Interviewer: The target is the HicB-like antitoxin of toxin-antitoxin system domain-containing protein from Hyphomicrobiales.

Its sequence is: MPHYIALIHKDPDSCYGVSFPDIPGVITAGDTLDEAMQQASEVLIFAAQDWTNADGSTGFRPPRTIDQLRQDPEFAEDAKDAMIAVIEFSEPAHAAE

The starting minibinder is: MSKKSYKQFEKEVLKEAERAKKNYGLTPEQLLKQFAPAIKLGKKMNPKFEETKEYKKILKLLQ

Backbone model:
């Protein structure tokens, strides 16, 4: 079962922002951590249904592992002030075919 | 929590768009297509999203 790593950032007096290093442009939010986690799961399911990559291909690219992501300098910088979450992703009908 | 602020989300959208343009060389059309869901969500969550400096900076990236 694939999962995607999410970064959850929270400034004081703001929402929880959720981004996915391996799915650029998929960003959501929640008012609490619980809501942010729920939104993260839902946004993946929603985005997967008609996702088109920059090169025109469809479907999410394969997720990187946390070890691979930690070797990416942009991820390492982003993660300094973030919570790291593992968001399970059930393959949609498109991927399951 | 008495006040809701969507600044963290708005900052994340800007940061992701800046990096996508810099690192992937996307055309403005490709950036808009890839970030349209996040922009739509931002407008839904914050009716004044279009007035923020984050949104205005995102628009300049999409040119």
């Amino acid at each position: 079962m694939p999962h995607y790593i999410a970064l959850i950032h929270k400034d004081p007096d703001s929402c929880y922002g959720v981004s996915f290093p391996d799915i650029p442009g998929v960003i959501t939010a929640g008012d609490t951590l619980d809501e942010a986690m729920q939104q993260a799961s839902e946004v993946l399911i929603f985005a997967a249904q008609d996702w088109t990559n920059a090169d025109g291909s469809t479907g999410f690219r394969p997720p990187r592992t946390i070890d691979q992501l930690r070797q990416d300098p942009e991820f390492a910088e982003d993660a300094k002030d973030a919570m790291i979450a593992v968001i399970e992703f059930s393959e949609p009908a498109h991927a399951a075919e | 929590m008495s006040k809701k602020s969507y600044k963290q989300f708005e900052k994340e959208v800007l940061k992701e768009a800046e990096r996508a343009k810099k690192n992937y060389g996307l055309t403005p059309e490709q950036l808009l297509k890839q970030f349209a869901p996040a922009i739509k969500l931002g407008k839904k969550m914050n009716p004044k999203f279009e007035e923020t400096k984050e949104y205005k900076k995102i628009l300049k990236l999409l040119q």

Designer: All structures and binding changes here are computed rather than measured, with each outcome reflecting how a structure predictor rates that variant's interface.

Interviewer: What does the binder mutation A38M do?

Designer: It is predicted to weaken binding. In helix 2, alanine only grazes the target's G25 and I27. Methionine rests against target V26 and I27, but binder L41 loses contact with target T28, so the extra bulk may unsettle nearby packing. Alanine stays.

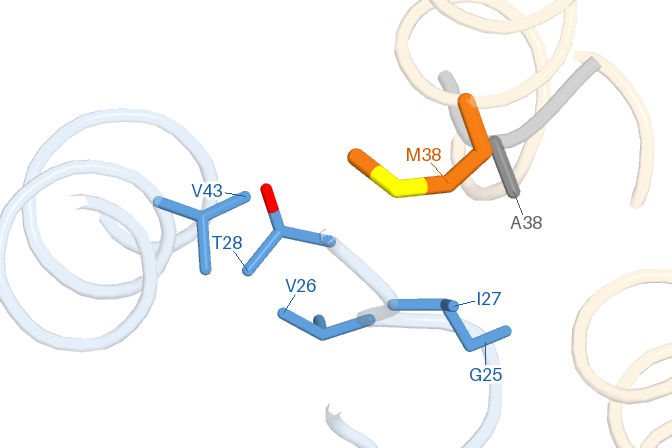
A38M, with the old side chain in gray, the new one in orange, and target residues including G25, V26 and I27 in blue. Only one of the repeated predictions is pictured each time, with dashes for its possible hydrogen bonds; the text follows the consensus of the predictions, so the two can differ.

Interviewer: What about Q34R, on the same helix?

Designer: That is predicted to strengthen binding, and becomes the baseline. Glutamine hydrogen-bonds to the target's P24 backbone and lies against its W51. Arginine keeps both interactions and adds a bond to the target's T52 backbone. Its longer reach and hydrogen-bonding tip probably help, though the binder also shifts position.

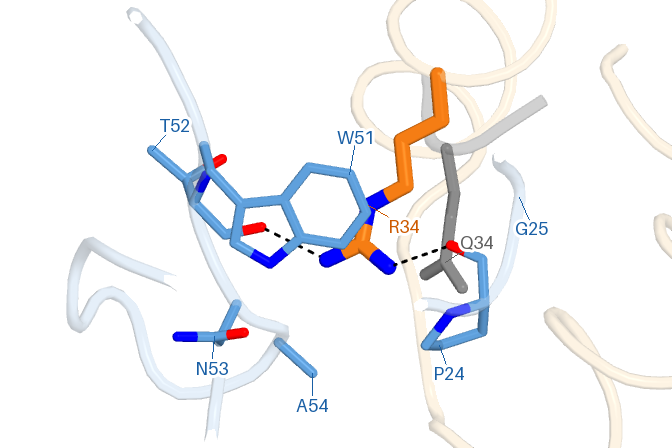
Q34R near target P24, W51 and T52.

Interviewer: And if that arginine becomes isoleucine, R34I?

Designer: The variant is inferior by the score, so arginine remains. Isoleucine touches target P24, but its hydrocarbon side chain cannot bond to the P24 and T52 backbones, which likely explains the drop.

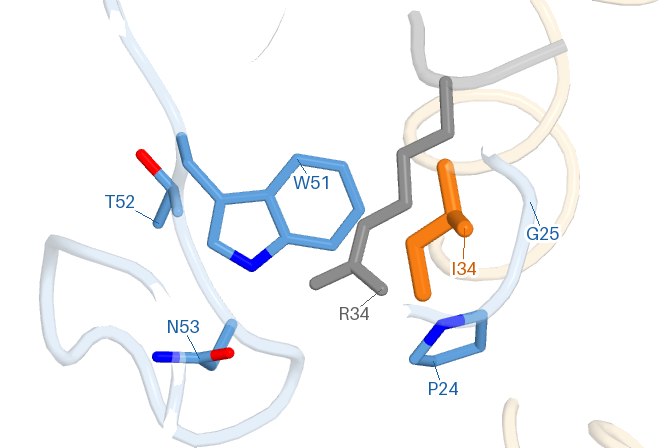
R34I beside target P24, W51 and T52.

Interviewer: How do E12T and Q30L fare together?

Designer: They are predicted to be tolerated, with no clear gain, and are not adopted. In helix 1, position 12 moves its contact from target H9 to I27. In helix 2, position 30 trades a hydrogen bond to the target's N53 backbone for packing against its A54. These exchanges may balance out.

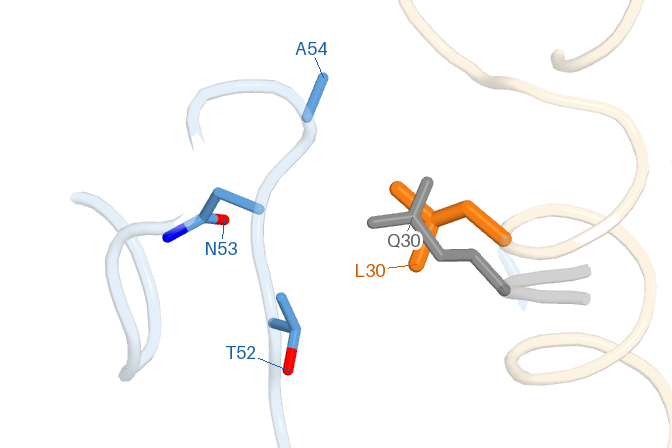
Q30L alongside target T52, N53 and A54.

Interviewer: What happens with F35Y?

Designer: It is predicted to be severely damaging, and phenylalanine stays. Either ring on helix 2 sits against target G25, so the local contacts don't explain the loss. Farther away, binder K4 loses contact with target S14 and C15. The added hydroxyl might be hard to accommodate.

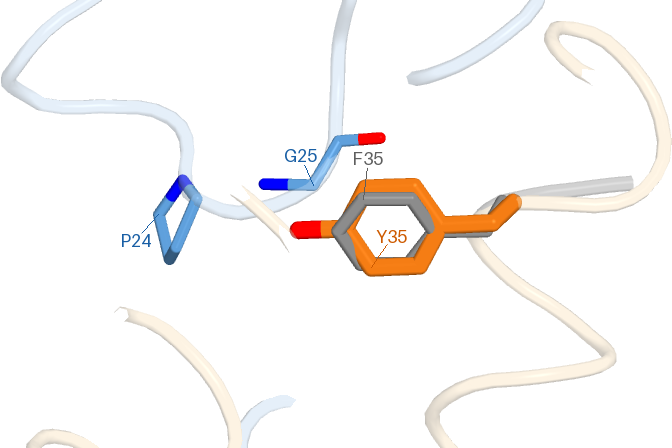
F35Y next to target P24 and G25.

Interviewer: And the step pairing E12S with Y24S?

Designer: Predicted binding is about the same, so the baseline holds. Binder S12 gives up glutamate's packing against target H9 and only brushes G17 and I27. In the loop between the binder's helices, S24 loses tyrosine's bond to the target's P21 backbone and its contact with P24. Those interactions seem dispensable in this combination.

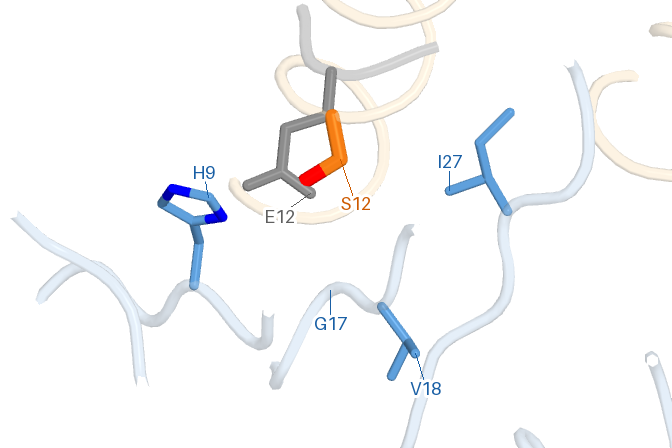
E12S with target H9, G17 and I27.

Interviewer: What does A20V bring to helix 1?

Designer: It is superior by the score and joins R34 in the baseline. Both alanine and valine touch target P24, with no new partner appearing. My inference is that the slightly larger nonpolar side chain fits the proline ring more snugly.

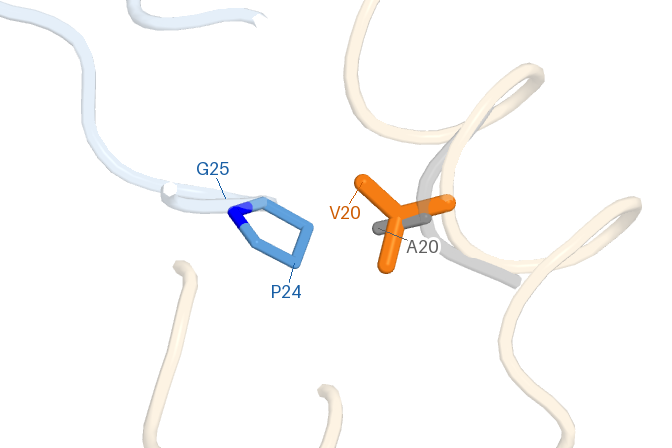
A20V beside target P24 and G25.

Interviewer: How about E16M, a turn earlier?

Designer: This mutation is predicted to weaken binding and is dropped. Glutamate lies against target G25 and I27 and hydrogen-bonds to the G25 backbone. Methionine retains only the I27 contact. Binder R19 gains salt bridges to target E74 and D78, but these apparently don't compensate.

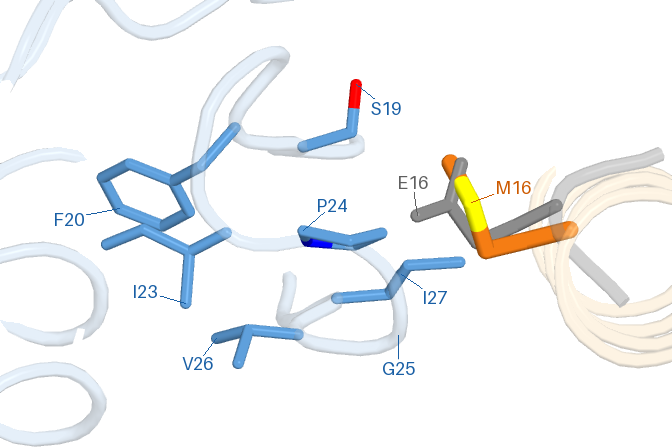
E16M near target G25, V26 and I27.

Interviewer: Back at position 20, what does V20H do?

Designer: It is far inferior by the score, so valine stays. Histidine still touches target P24, while the distant binder Q8 loses contacts with target H9, D11 and S14. A bulky polar ring may fit poorly here and disturb how the helix sits.

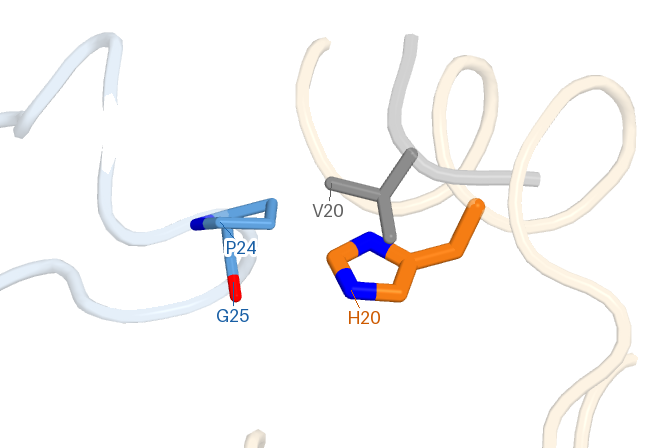
V20H with target P24 and G25.

Interviewer: What is the outcome for R34L?

Designer: Leucine is predicted to be damaging and isn't kept. It nestles against target P24, W51, N53 and A54, but forfeits arginine's bonds to the P24 and T52 backbones. Broader packing seems a poor substitute for them.

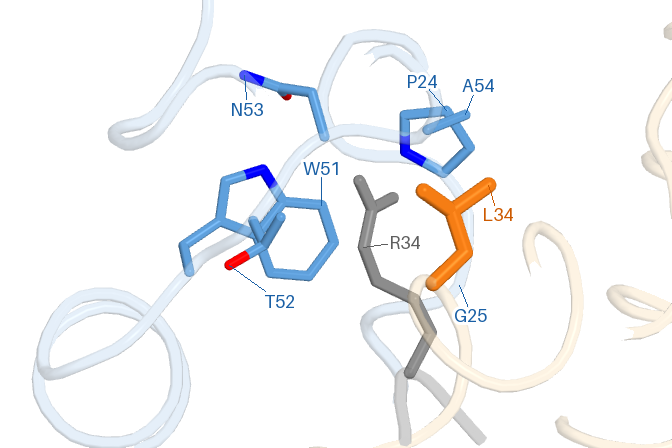
R34L among target P24, W51, N53 and A54.

Interviewer: And R19V combined with Y24V?

Designer: The pair is predicted to weaken binding greatly, leaving the baseline as it is. Binder R19 bonds to the target's P21 backbone and binder Y24 touches its P24, whereas neither valine holds a lasting contact. Losing both neighboring contacts may be the trouble, or valine may suit the local backbone poorly. Neither mutation can be blamed alone.

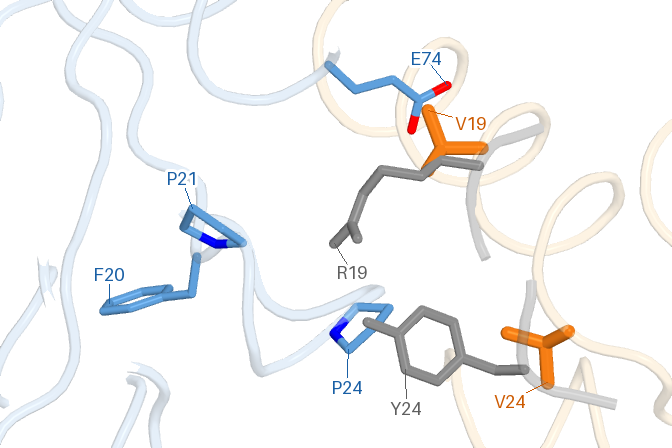
R19V and Y24V near target P21, P24 and E74.

Interviewer: What about S2K with R34I?

Designer: That combination is inferior by the score and is set aside. Position 2, near the binder's N-terminus, has no persistent target contact as either residue. Isoleucine touches target G25 but loses arginine's backbone bonds and its contact with target W51. Given the earlier result for R34I alone, it is the likelier cause.

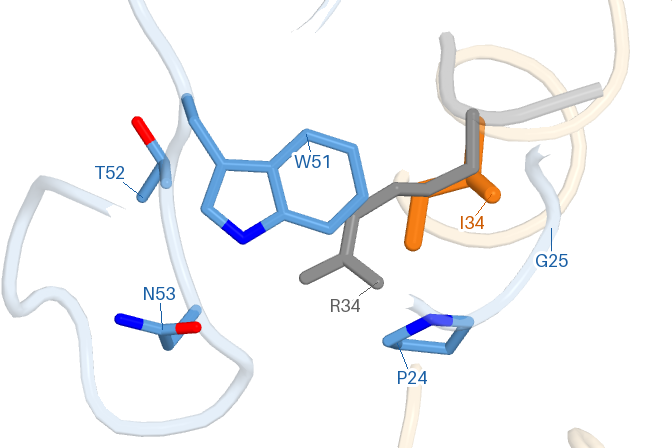
R34I with target P24, G25, W51 and T52.

Interviewer: How does R34V compare with the baseline?

Designer: It too is predicted to weaken binding, so arginine stays. Valine reaches only target G25. Like isoleucine and leucine, it cannot bond to the target's P24 and T52 backbones, suggesting that this site favors a long hydrogen-bond donor.

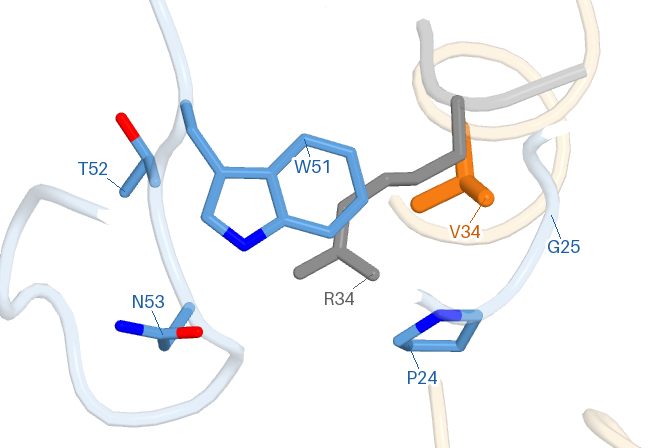
R34V beside target P24, G25 and T52.

Interviewer: What happens with Q8H, early in helix 1?

Designer: The mutation is predicted to be damaging, and glutamine remains. Its hydrogen bonds reach the target's H9 side chain and the backbones of H9, D11 and C15. Histidine touches H9 and D11 without those bonds, probably because its rigid ring cannot match the flexible amide's geometry.

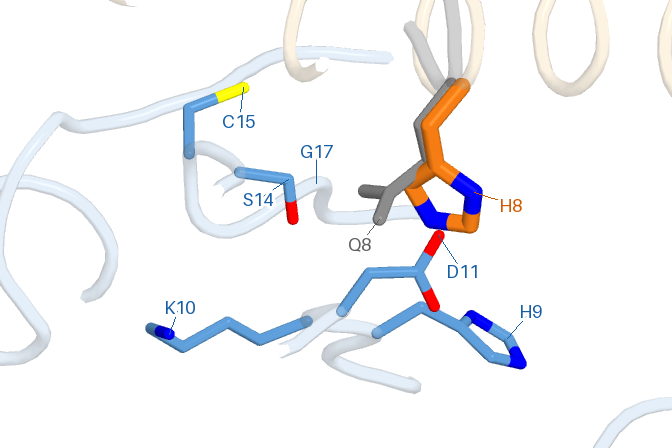
Q8H among target H9, D11, S14 and C15.

Interviewer: And R19K?

Designer: It is level by the score, so the baseline keeps arginine. Lysine gives up the bond to the target's P21 backbone and leans against its E74, while binder N23 loses its own bond to E74. The P21 bond therefore looks replaceable, at least with a long, positive side chain here.

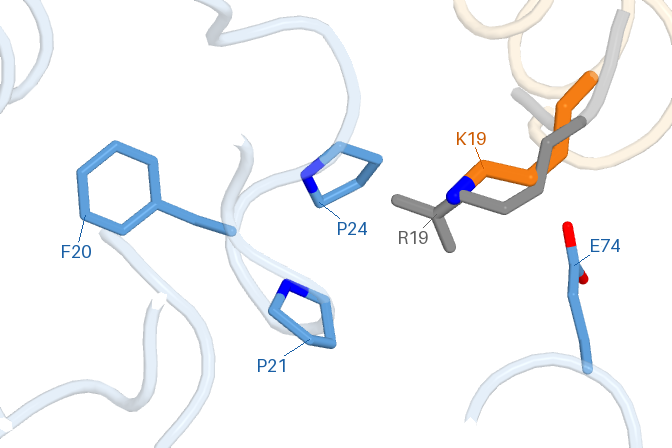
R19K near target F20, P21 and E74.

Interviewer: What do E12T and Q30L do now that the baseline carries V20?

Designer: This time they are predicted to be advantageous, and both are adopted. Threonine trades glutamate's hydrogen bond with target H9 for packing against I27. Leucine loses glutamine's bond to the target's N53 backbone and only skims that loop. Binder S5 also gains hydrogen bonds to target S14 and C15. Neither mutation can take sole credit, and the contacts don't show why the pair fares better alongside V20.

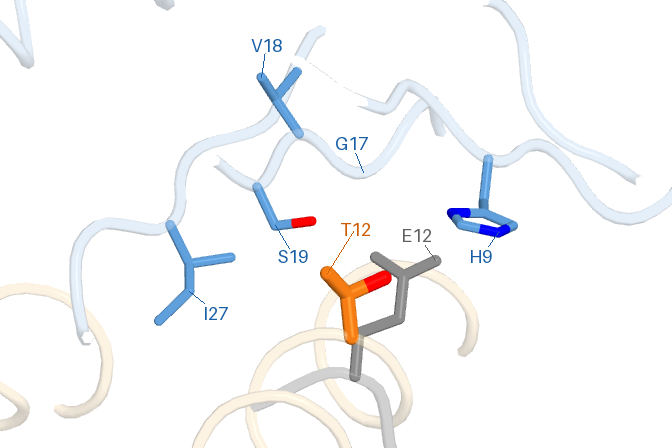
E12T beside target H9, G17 and I27.

Interviewer: From there, what does E16H do?

Designer: It is predicted to weaken binding sharply, and glutamate stays. Like methionine, histidine keeps contact with target I27 but loses the packing and backbone bond at G25. Binder S5 also loses its hold on target S14 and C15. Both replacements suggest that glutamate's fit at G25 matters.

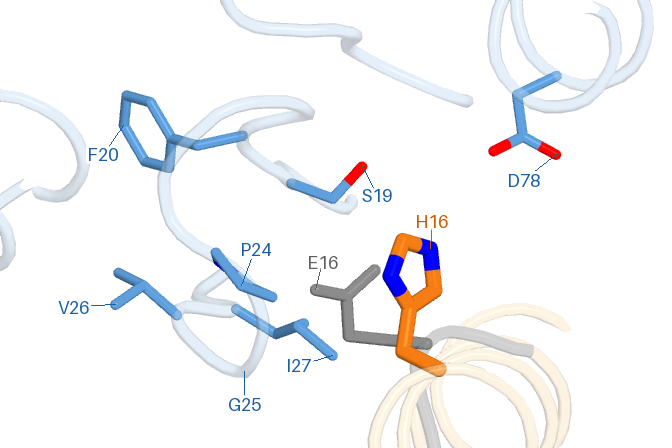
E16H near target G25, I27 and D78.

Interviewer: Which design is best overall?

Designer: The one carrying E12T, A20V, Q30L and Q34R. It is far superior to the start by the score, and its interface is predicted with confidence.

Its sequence is: MSKKSYKQFEKTVLKEAERVKKNYGLTPELLLKRFAPAIKLGKKMNPKFEETKEYKKILKLLQ

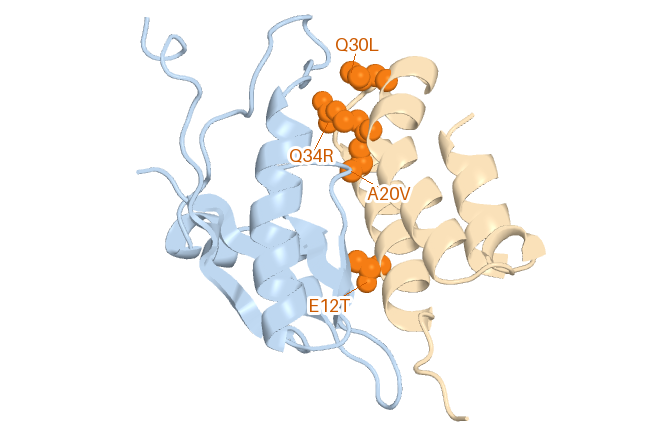
The final complex, with the target in pale blue, the binder in pale orange, and side chains that differ from the start as orange spheres.

Interviewer: What does this target want from a binder?

Designer: The predictions favor hydrogen bonds to the target's backbone, combined with close packing along its P24 to I27 loop. On the binder, that means glutamine at 8, glutamate at 16 and arginine at 34 for the bonds, with compact valine at 20 and phenylalanine at 35 for packing. Position 19 accepts arginine or lysine, while T12 and L30 are favored as a pair once V20 is present. Binder F9 and V13 also cover target I27, though no step tests them.

The predictions disfavor aliphatic residues at binder position 34, histidine at 8, 16 or 20, methionine at 16 or 38, tyrosine at 35, and valines at 19 and 24 together.